Q: What is the target, and where does the binder sit?

A: It is the archaeal UPF0146 protein KIH01_02890, possibly just one domain of it. The binder, a nanobody, covers a patch made of helix residues, neighboring loops and a little of a strand. All structures and binding outcomes here are computed estimates, and none has been measured.

Q: The target sequence is MAEFIEARYCNARKIVEIGVGRQVGVAVKLAEKIRAEIILTDINPDYFKSIKTRSNVRLVVNDIFNPNWKLYEGADLIYSIRPNPEVQKQIIEVAFKSGADSLLKVLSDEWPETDNKYMRHEVVNYKGVILHLFLNTVRQKDSR

The starting nanobody is EVQLVESGGGLVQAGGSLRLSCVASGITISGLQLAWYRQPPGNERDWVATIVGSDTFYADSVKGRFTVSRDNAKNTLYLQMNSLEPEDTATYYCWDATDKIWGQGTLVTVSS

A model of the two together, with the target as the first chain:
């Protein structure tokens, strides 16, 4: 997952993880490899006690169902590892509203969905790992 | 230089109406994903409404009372706010989600 994000989002300015919990491996690897501001979020601040920080990493308590929109503004990617099904839908919606893409790694019996026609669902097999990418397809018009 | 400039804020009585405007310069707004956000005093910024193409999306708290629209000839985004409540008191910002640019904000105060 981290290698896929590095390859596709190496020029990102801002990346947000939803529900980091105790699974910090992707975030730590990203923070070492890319210059983006990386925001790690969870509703439970106790999970942050074990996380080693870098200058490009922020740890923020946030609930995706009551989002602090200042956290998501200007994000290029919002990603999550094994979010609950209701959280999956909310992440895709928050990404749309923020002008960001979303990337989900889910359980093998789960299929993330959206009714939003502006969020194109791509299923990515990256080195045997299945990832669900939702691309914001609203394109900037050529300036005239 | 791309700029978004909001106007139309002010003091209004509960149950009243206001129309906010966001004039864009340095960019053509047709086809962009545009939005209104609001920041109540002492609180975080909240999503209000989004427009992209002919499609509109609203926060549940404003659905049926607020209408987002644009006039491509005037390069202007609008927010029509009806049946205003004291909880609608906030600084309102236009947002270009495509270019990731904010306006300066316009203050709306709804008195009871």
């Amino acid at each position: 997952m981290a290698e896929f994000i590095e390859a596709r989002y190496c020029n990102a300015r801002k990346i947000v993880e939803i529900g980091v919990g105790r699974q910090v491996g992707v975030a730590v690897k990203l923070a070492e490899k890319i210059r983006a501001e990386i925001i790690l979020t969870d509703i439970n601040p106790d999970y942050f006690k074990s996380i080693k920080t870098r200058s490009n990493v922020r740890l923020v308590v946030n609930d995706i169902f009551n989002p602090n929109w200042k956290l998501y503004e200007g994000a290029d990617l919002i990603y999550s590892i094994r979010p609950n099904p209701e959280v999956q839908k909310q992440i895709i919606e928050v990404a749309f509203k923020s002008g960001a893409d979303s990337l989900l790694k889910v359980l093998s019996d789960e299929w993330p969905e959206t009714d939003n026609k502006y969020m194109r669902h791509e299923v990515v097999n990256y080195k045997g790992v299945i990832l669900h990418l939702f691309l914001n397809t609203v394109r900037q018009k050529d300036s005239r | 230089e791309v700029q978004l400039v909001e106007s139309g804020g002010g003091l209004v009585q509960a149950g009243g109406s206001l129309r906010l405007s966001c004039v864009a310069s340095g960019i053509t707004i047709s086809g962009l994903q545009l939005a209104w956000y609001r920041q109540p005093p002492g609180n975080e910024r909240d999503w209000v409404a989004t427009i992209v193409g002919s499609d509109t999306f609203y926060a549940d708290s404003v659905k049926g009372r607020f209408t987002v629209s644009r006039d491509n000839a005037k390069n202007t985004l609008y927010l029509q706010m009806n049946s205003l409540e004291p909880e609608d008191t906030a600084t309102y910002y236009c947002w270009d989600a495509t270019d990731k640019i904010w306006g300066q904000g316009t203050l709306v105060t709804v008195s009871s």

Numbering is sequential along each chain, not by an antibody scheme. How do they meet?

A: The binder's Q33, in CDR1, lies against the target's F96 and V138 and hydrogen-bonds to N136 and the F96 backbone. CDR2 meets the target's F96, K117 and Y118. In the framework, the binder's Y37 and W47 rest on the target's W69, and its R45 forms a salt bridge with the target's E73.

Q: What does F57W do in the binder's CDR2?

A: The calculation strongly favors it. Phenylalanine lies against the target's F96, while tryptophan reaches both F96 and Y118. Its larger ring system probably covers this aromatic surface more fully. This becomes the working design.

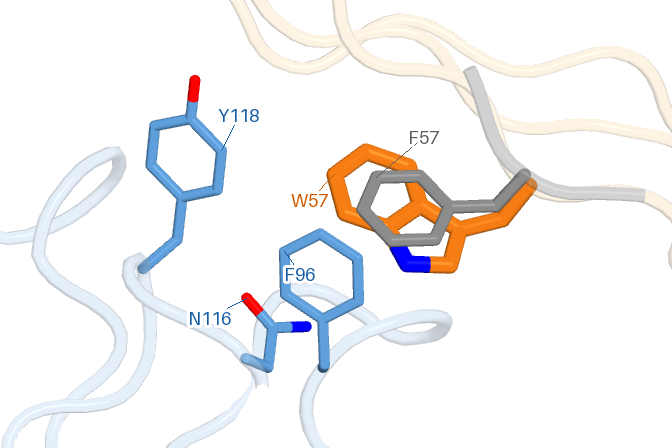
F57W beside the target's F96, N116 and Y118, with the old side chain gray, the new one orange and target residues blue. Only one of the repeated predictions is pictured each time, with dashes for its possible hydrogen bonds; the text follows the consensus of the predictions, so the two can differ.

Q: And A97V, in CDR3?

A: It is predicted to be beneficial. Alanine only grazes the target's G99, whereas valine lightly touches F96, K97 and S98 as well, suggesting a better fit for a small branched side chain. Elsewhere, the binder's E44 gains a salt bridge to the target's K70, and its K100 loses a hydrogen bond to the A75 backbone. V97 is carried forward.

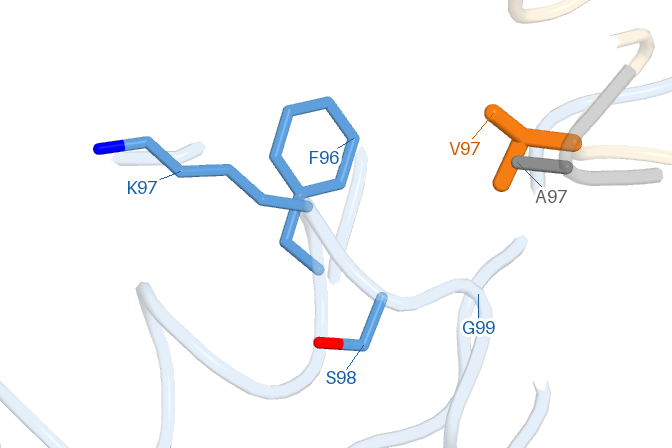
A97V with the target's F96, K97, S98 and G99.

Q: What about G31I in CDR1 together with V97L?

A: The pair is far less likely to bind, by the model. Like glycine, I31 merely brushes the target near V138. L97 settles against the target's S98 but gives up valine's other light contacts. The binder's K100 regains its bond to A75, while the E44 salt bridge and the contact between its W95 and the target's S98 disappear. Either substitution could be responsible, and neither is kept.

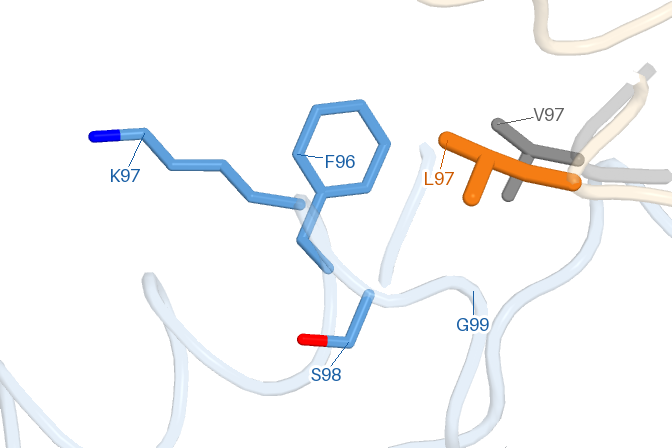
V97L with the target's F96, K97, S98 and G99.

Q: How does L32K fare in CDR1?

A: It is predicted to be neutral. Leucine skims the target's V138 and Q140, and lysine skims only V138, so the position seems to contribute little directly. The binder's E44 also loses its salt bridge with the target's K70. The working design stays as it is.

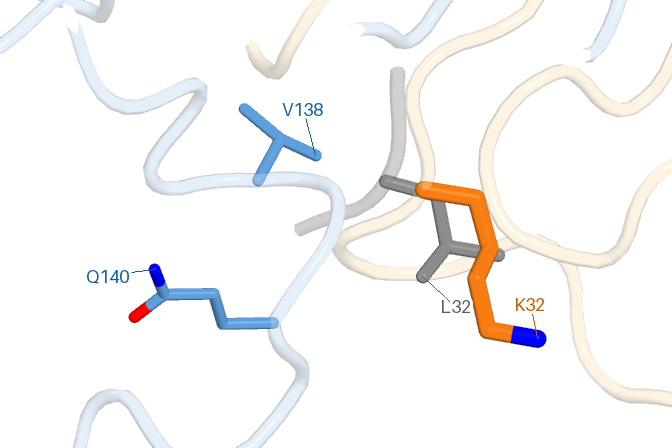
L32K near the target's V138 and Q140.

Q: What happens with K100T in CDR3?

A: The calculation strongly disfavors it. In the working design, the binder's K100 forms a salt bridge with the target's D76. The short, uncharged threonine makes no lasting contact, and the nanobody adopts a different pose. The charge pair may help hold the binder in place, and K100 stays.

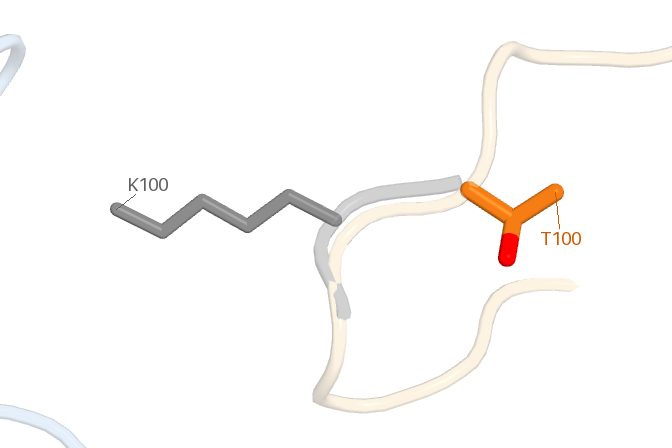
K100T, with the earlier binder laid onto the new pose and no target residue close enough to be drawn.

Q: And K100L at the same position?

A: This is predicted to be highly deleterious. Leucine offers a greasy side chain but no charge to pair with the target's D76, and the model finds no reliable placement for the binder. Together with the threonine result, this suggests that lysine's reach and positive tip matter. The substitution is dropped.

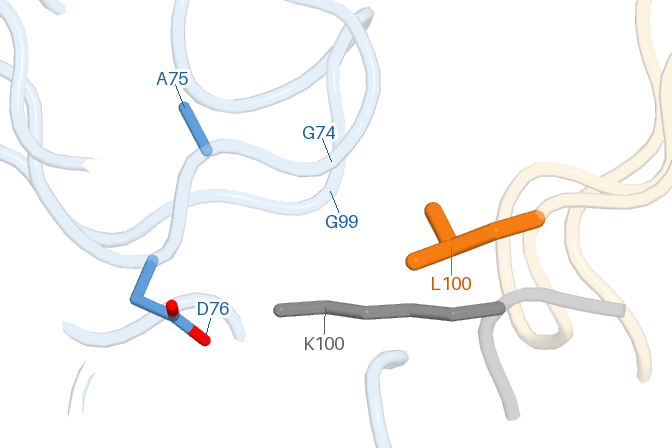
K100L with the target's G74, A75, D76 and G99.

Q: What if L32K is combined with W95N, at the base of CDR3?

A: That design is more likely to bind, by the model. K32 again just touches the target's V138, and the E44 salt bridge is again lost. W95 lies against the target's E73, G74 and S98, whereas asparagine has no persistent contact. Since L32K alone is neutral, the gain points to W95N, possibly in concert with K32. The contacts don't explain it, though removing a bulky ring might let neighbors settle. Both substitutions enter the working design.

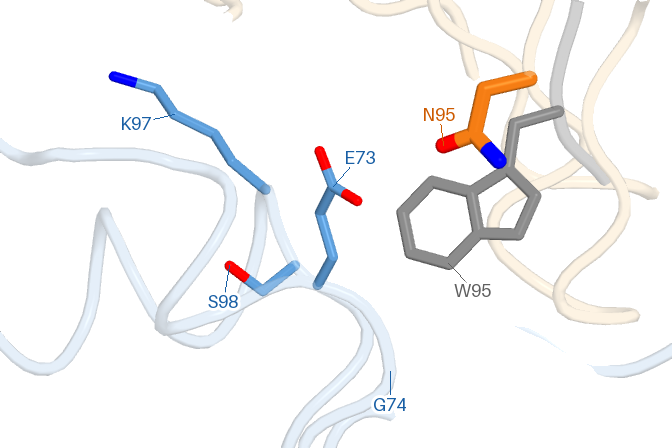
W95N with the target's E73, G74, K97 and S98.

Q: What does T98H do in CDR3?

A: The calculation shows no real preference. Threonine only brushes the target's V138 and Q140. Histidine lies against G99, N136, V138 and R139 and hydrogen-bonds to N136, while the binder's E44 loses contact with the target's N68. A richer set of contacts need not improve predicted binding, perhaps because burying polar groups costs them their water. T98 stays.

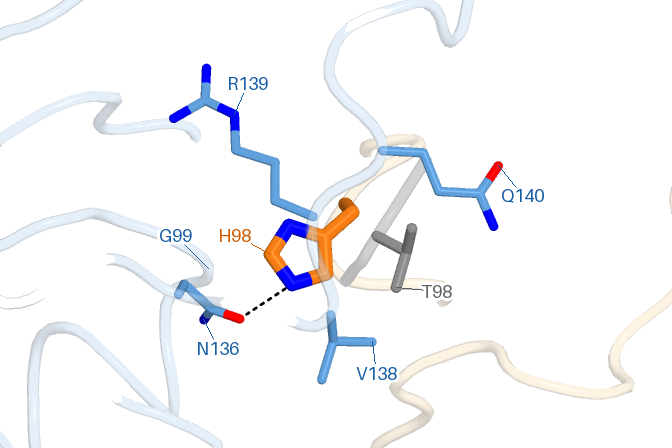
T98H with the target's G99, N136, V138, R139 and Q140.

Q: What about W57F with V97A, restoring both starting residues?

A: The combination is heavily disfavored by the calculation. F57 touches both F96 and Y118 on the target here, so tryptophan's advantage probably lies in how much surface it covers. Valine by now sits against the target's S98, which alanine only grazes. The binder's K100 also shifts, trading its bonds to D76 and the G74 backbone for one to the A75 backbone, and nears the like-charged R139. A new backbone hydrogen bond from the binder's V52 to the target's Y118 does not compensate. The loss cannot be divided between the substitutions, but it agrees with their earlier separate gains. W57 and V97 remain.

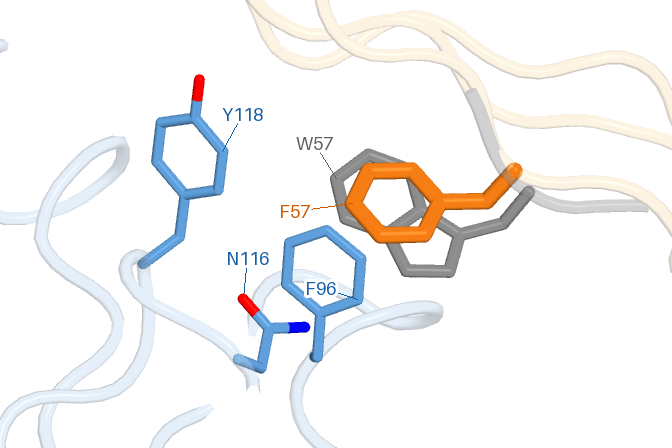
W57F with the target's F96, N116 and Y118.

Q: How about G31I with D55N in CDR2?

A: This design is much less likely to bind, by the model. I31 has only glancing contact with the target's V138 and K141. N55 keeps aspartate's hydrogen bond and packing with the target's Y118 but loses the salt bridge to K117. The missing charge is a plausible cause, yet G31I appears in both this and an earlier disfavored pair, so the blame is uncertain. Neither is adopted.

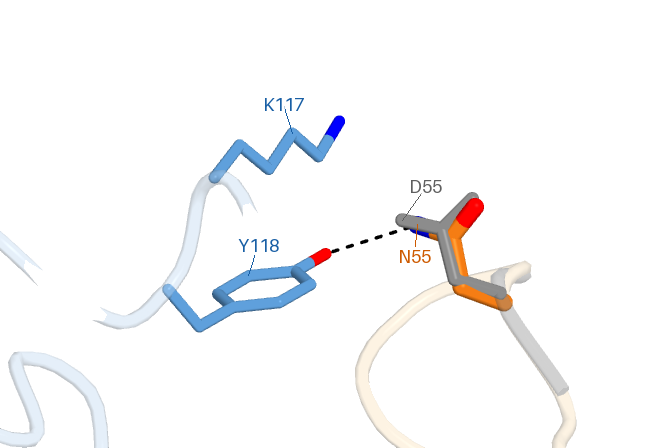
D55N with the target's K117 and Y118.

Q: And W57R?

A: It is predicted to be deleterious. Arginine keeps contact with the target's F96 and adds a salt bridge to E93, but it no longer lies against Y118. The binder's V52 gains a backbone hydrogen bond to that tyrosine. Even so, the new polar bonds appear to be worth less than a broad ring on this aromatic patch, and W57 stays.

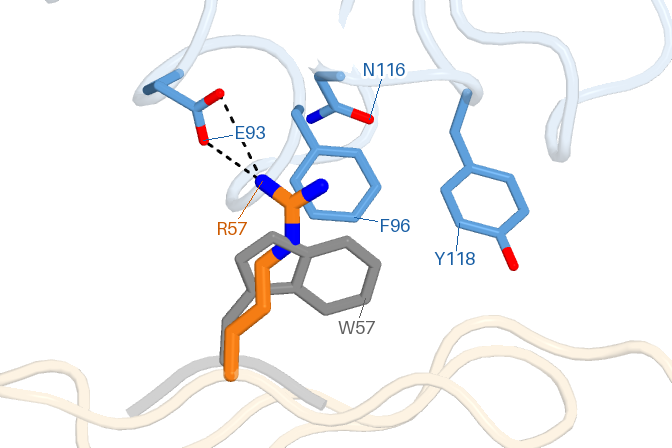
W57R with the target's E93, F96, N116 and Y118.

Q: What does D55Y do?

A: The calculation disfavors it by a wide margin. Tyrosine rests against the target's K117 and Y118, but forms neither aspartate's salt bridge to the former nor its hydrogen bond to the latter. The binder's K100 also comes close to the target's positive R139. This substitution stands alone, so it is firmer evidence that the position suits a small acidic side chain. D55 is retained.

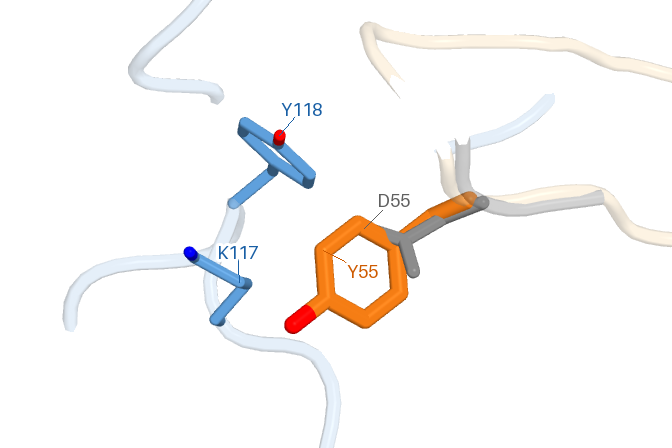
D55Y with the target's K117 and Y118.

Q: What about T28L in CDR1 with T50M in CDR2?

A: The pair is less likely to bind, by the model. Neither residue at binder position 28 has a steady hold on the target. T50 lies against the target's F96, and methionine extends to K97 too. The longer chain might crowd the interface, but the contacts don't show why, and the two effects cannot be separated. Both threonines stay.

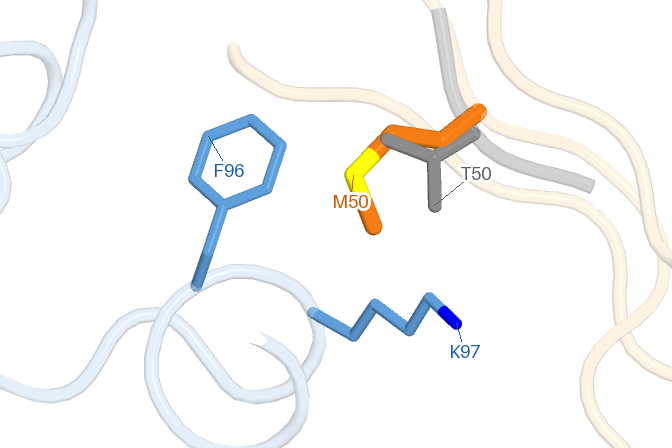
T50M with the target's F96 and K97.

Q: How does G31L fare?

A: Predicted binding is about the same. Glycine skims the target's V138, leucine skims V138 and Q140, and the binder's T98 gains contact with the target's R139. This edge position seems to tolerate bulk without profiting from it. Isoleucine branches closer to the backbone, so the result does not clear G31I. The working design keeps glycine.

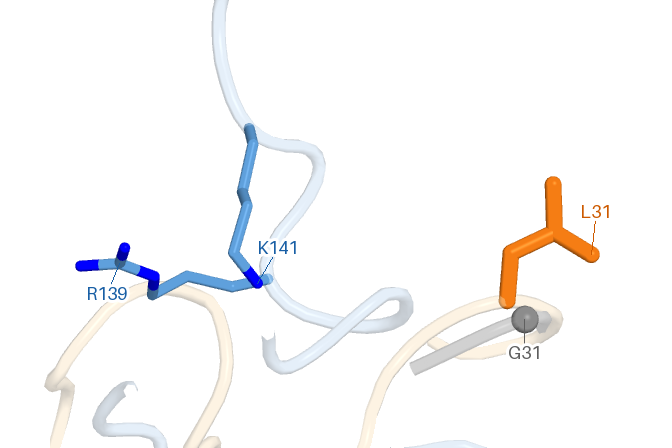
G31L near the target's R139 and K141.

Q: And Q33W in CDR1 together with T50V?

A: They are predicted to be severely deleterious, and the model cannot place the binder with confidence. In the working design, both Q33 and T50 touch the target's F96, and Q33 hydrogen-bonds to its backbone and to N136. Tryptophan is much bulkier and is unlikely to reproduce those bonds, while valine keeps threonine's shape but lacks its hydroxyl. Q33W is the likelier cause, though it is not isolated. Neither is carried forward.

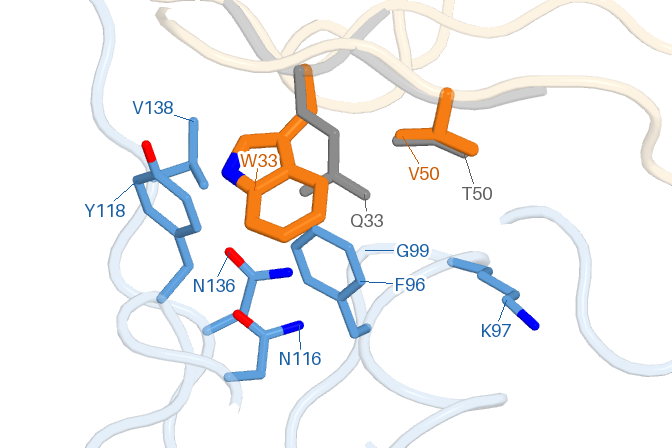
Q33W and T50V laid onto the earlier design's pose, with the target's F96, K97, G99, N116, Y118, N136 and V138.

Q: What does S30R do in CDR1?

A: It is neutral in the calculation. Neither serine nor arginine stays in contact with the target, so the added charge apparently has no partner. S30 remains.

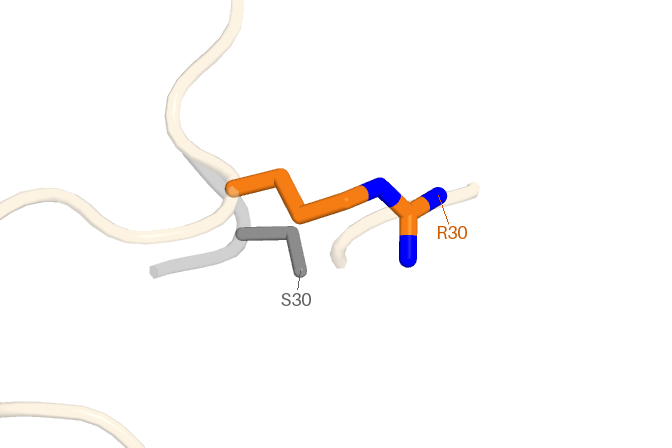
S30R, with no target residue close enough to be drawn.

Q: Which design is best overall?

A: The one carrying L32K, F57W, W95N and A97V. It is far more likely to bind than the starting nanobody, by the model, and its interface is predicted with confidence.

Its sequence is EVQLVESGGGLVQAGGSLRLSCVASGITISGKQLAWYRQPPGNERDWVATIVGSDTWYADSVKGRFTVSRDNAKNTLYLQMNSLEPEDTATYYCNDVTDKIWGQGTLVTVSS

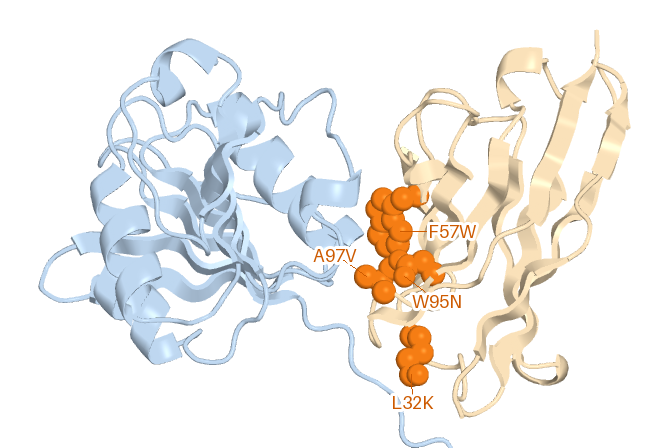
The whole final complex, with the target pale blue, the binder pale orange and side chains that differ from the start as orange spheres.

Q: What does this target want from a binder?

A: The predictions favor a broad aromatic at binder position 57, covering the target's F96 and Y118, and complementary charges on either side: D55 for the target's K117 and K100 for its D76. They favor valine at 97 against the target's S98 and, alongside K32, asparagine over tryptophan at 95.

The best design also keeps Q33 hydrogen-bonded to the target's N136 and F96 backbone, with T50 and V52 against F96. Its framework places Y37 and W47 on the target's W69, and R45 and W102 at E73, although these framework positions are not varied.

The predictions argue against removing the charge at 55 or 100, or trading the ring at 57 for a salt bridge. Bulkier residues at 33, 50 and 97, and isoleucine at 31, call for caution, though they are disfavored only in pairs. S30R, G31L and T98H bring no predicted gain, so added size or contact alone is a poor guide.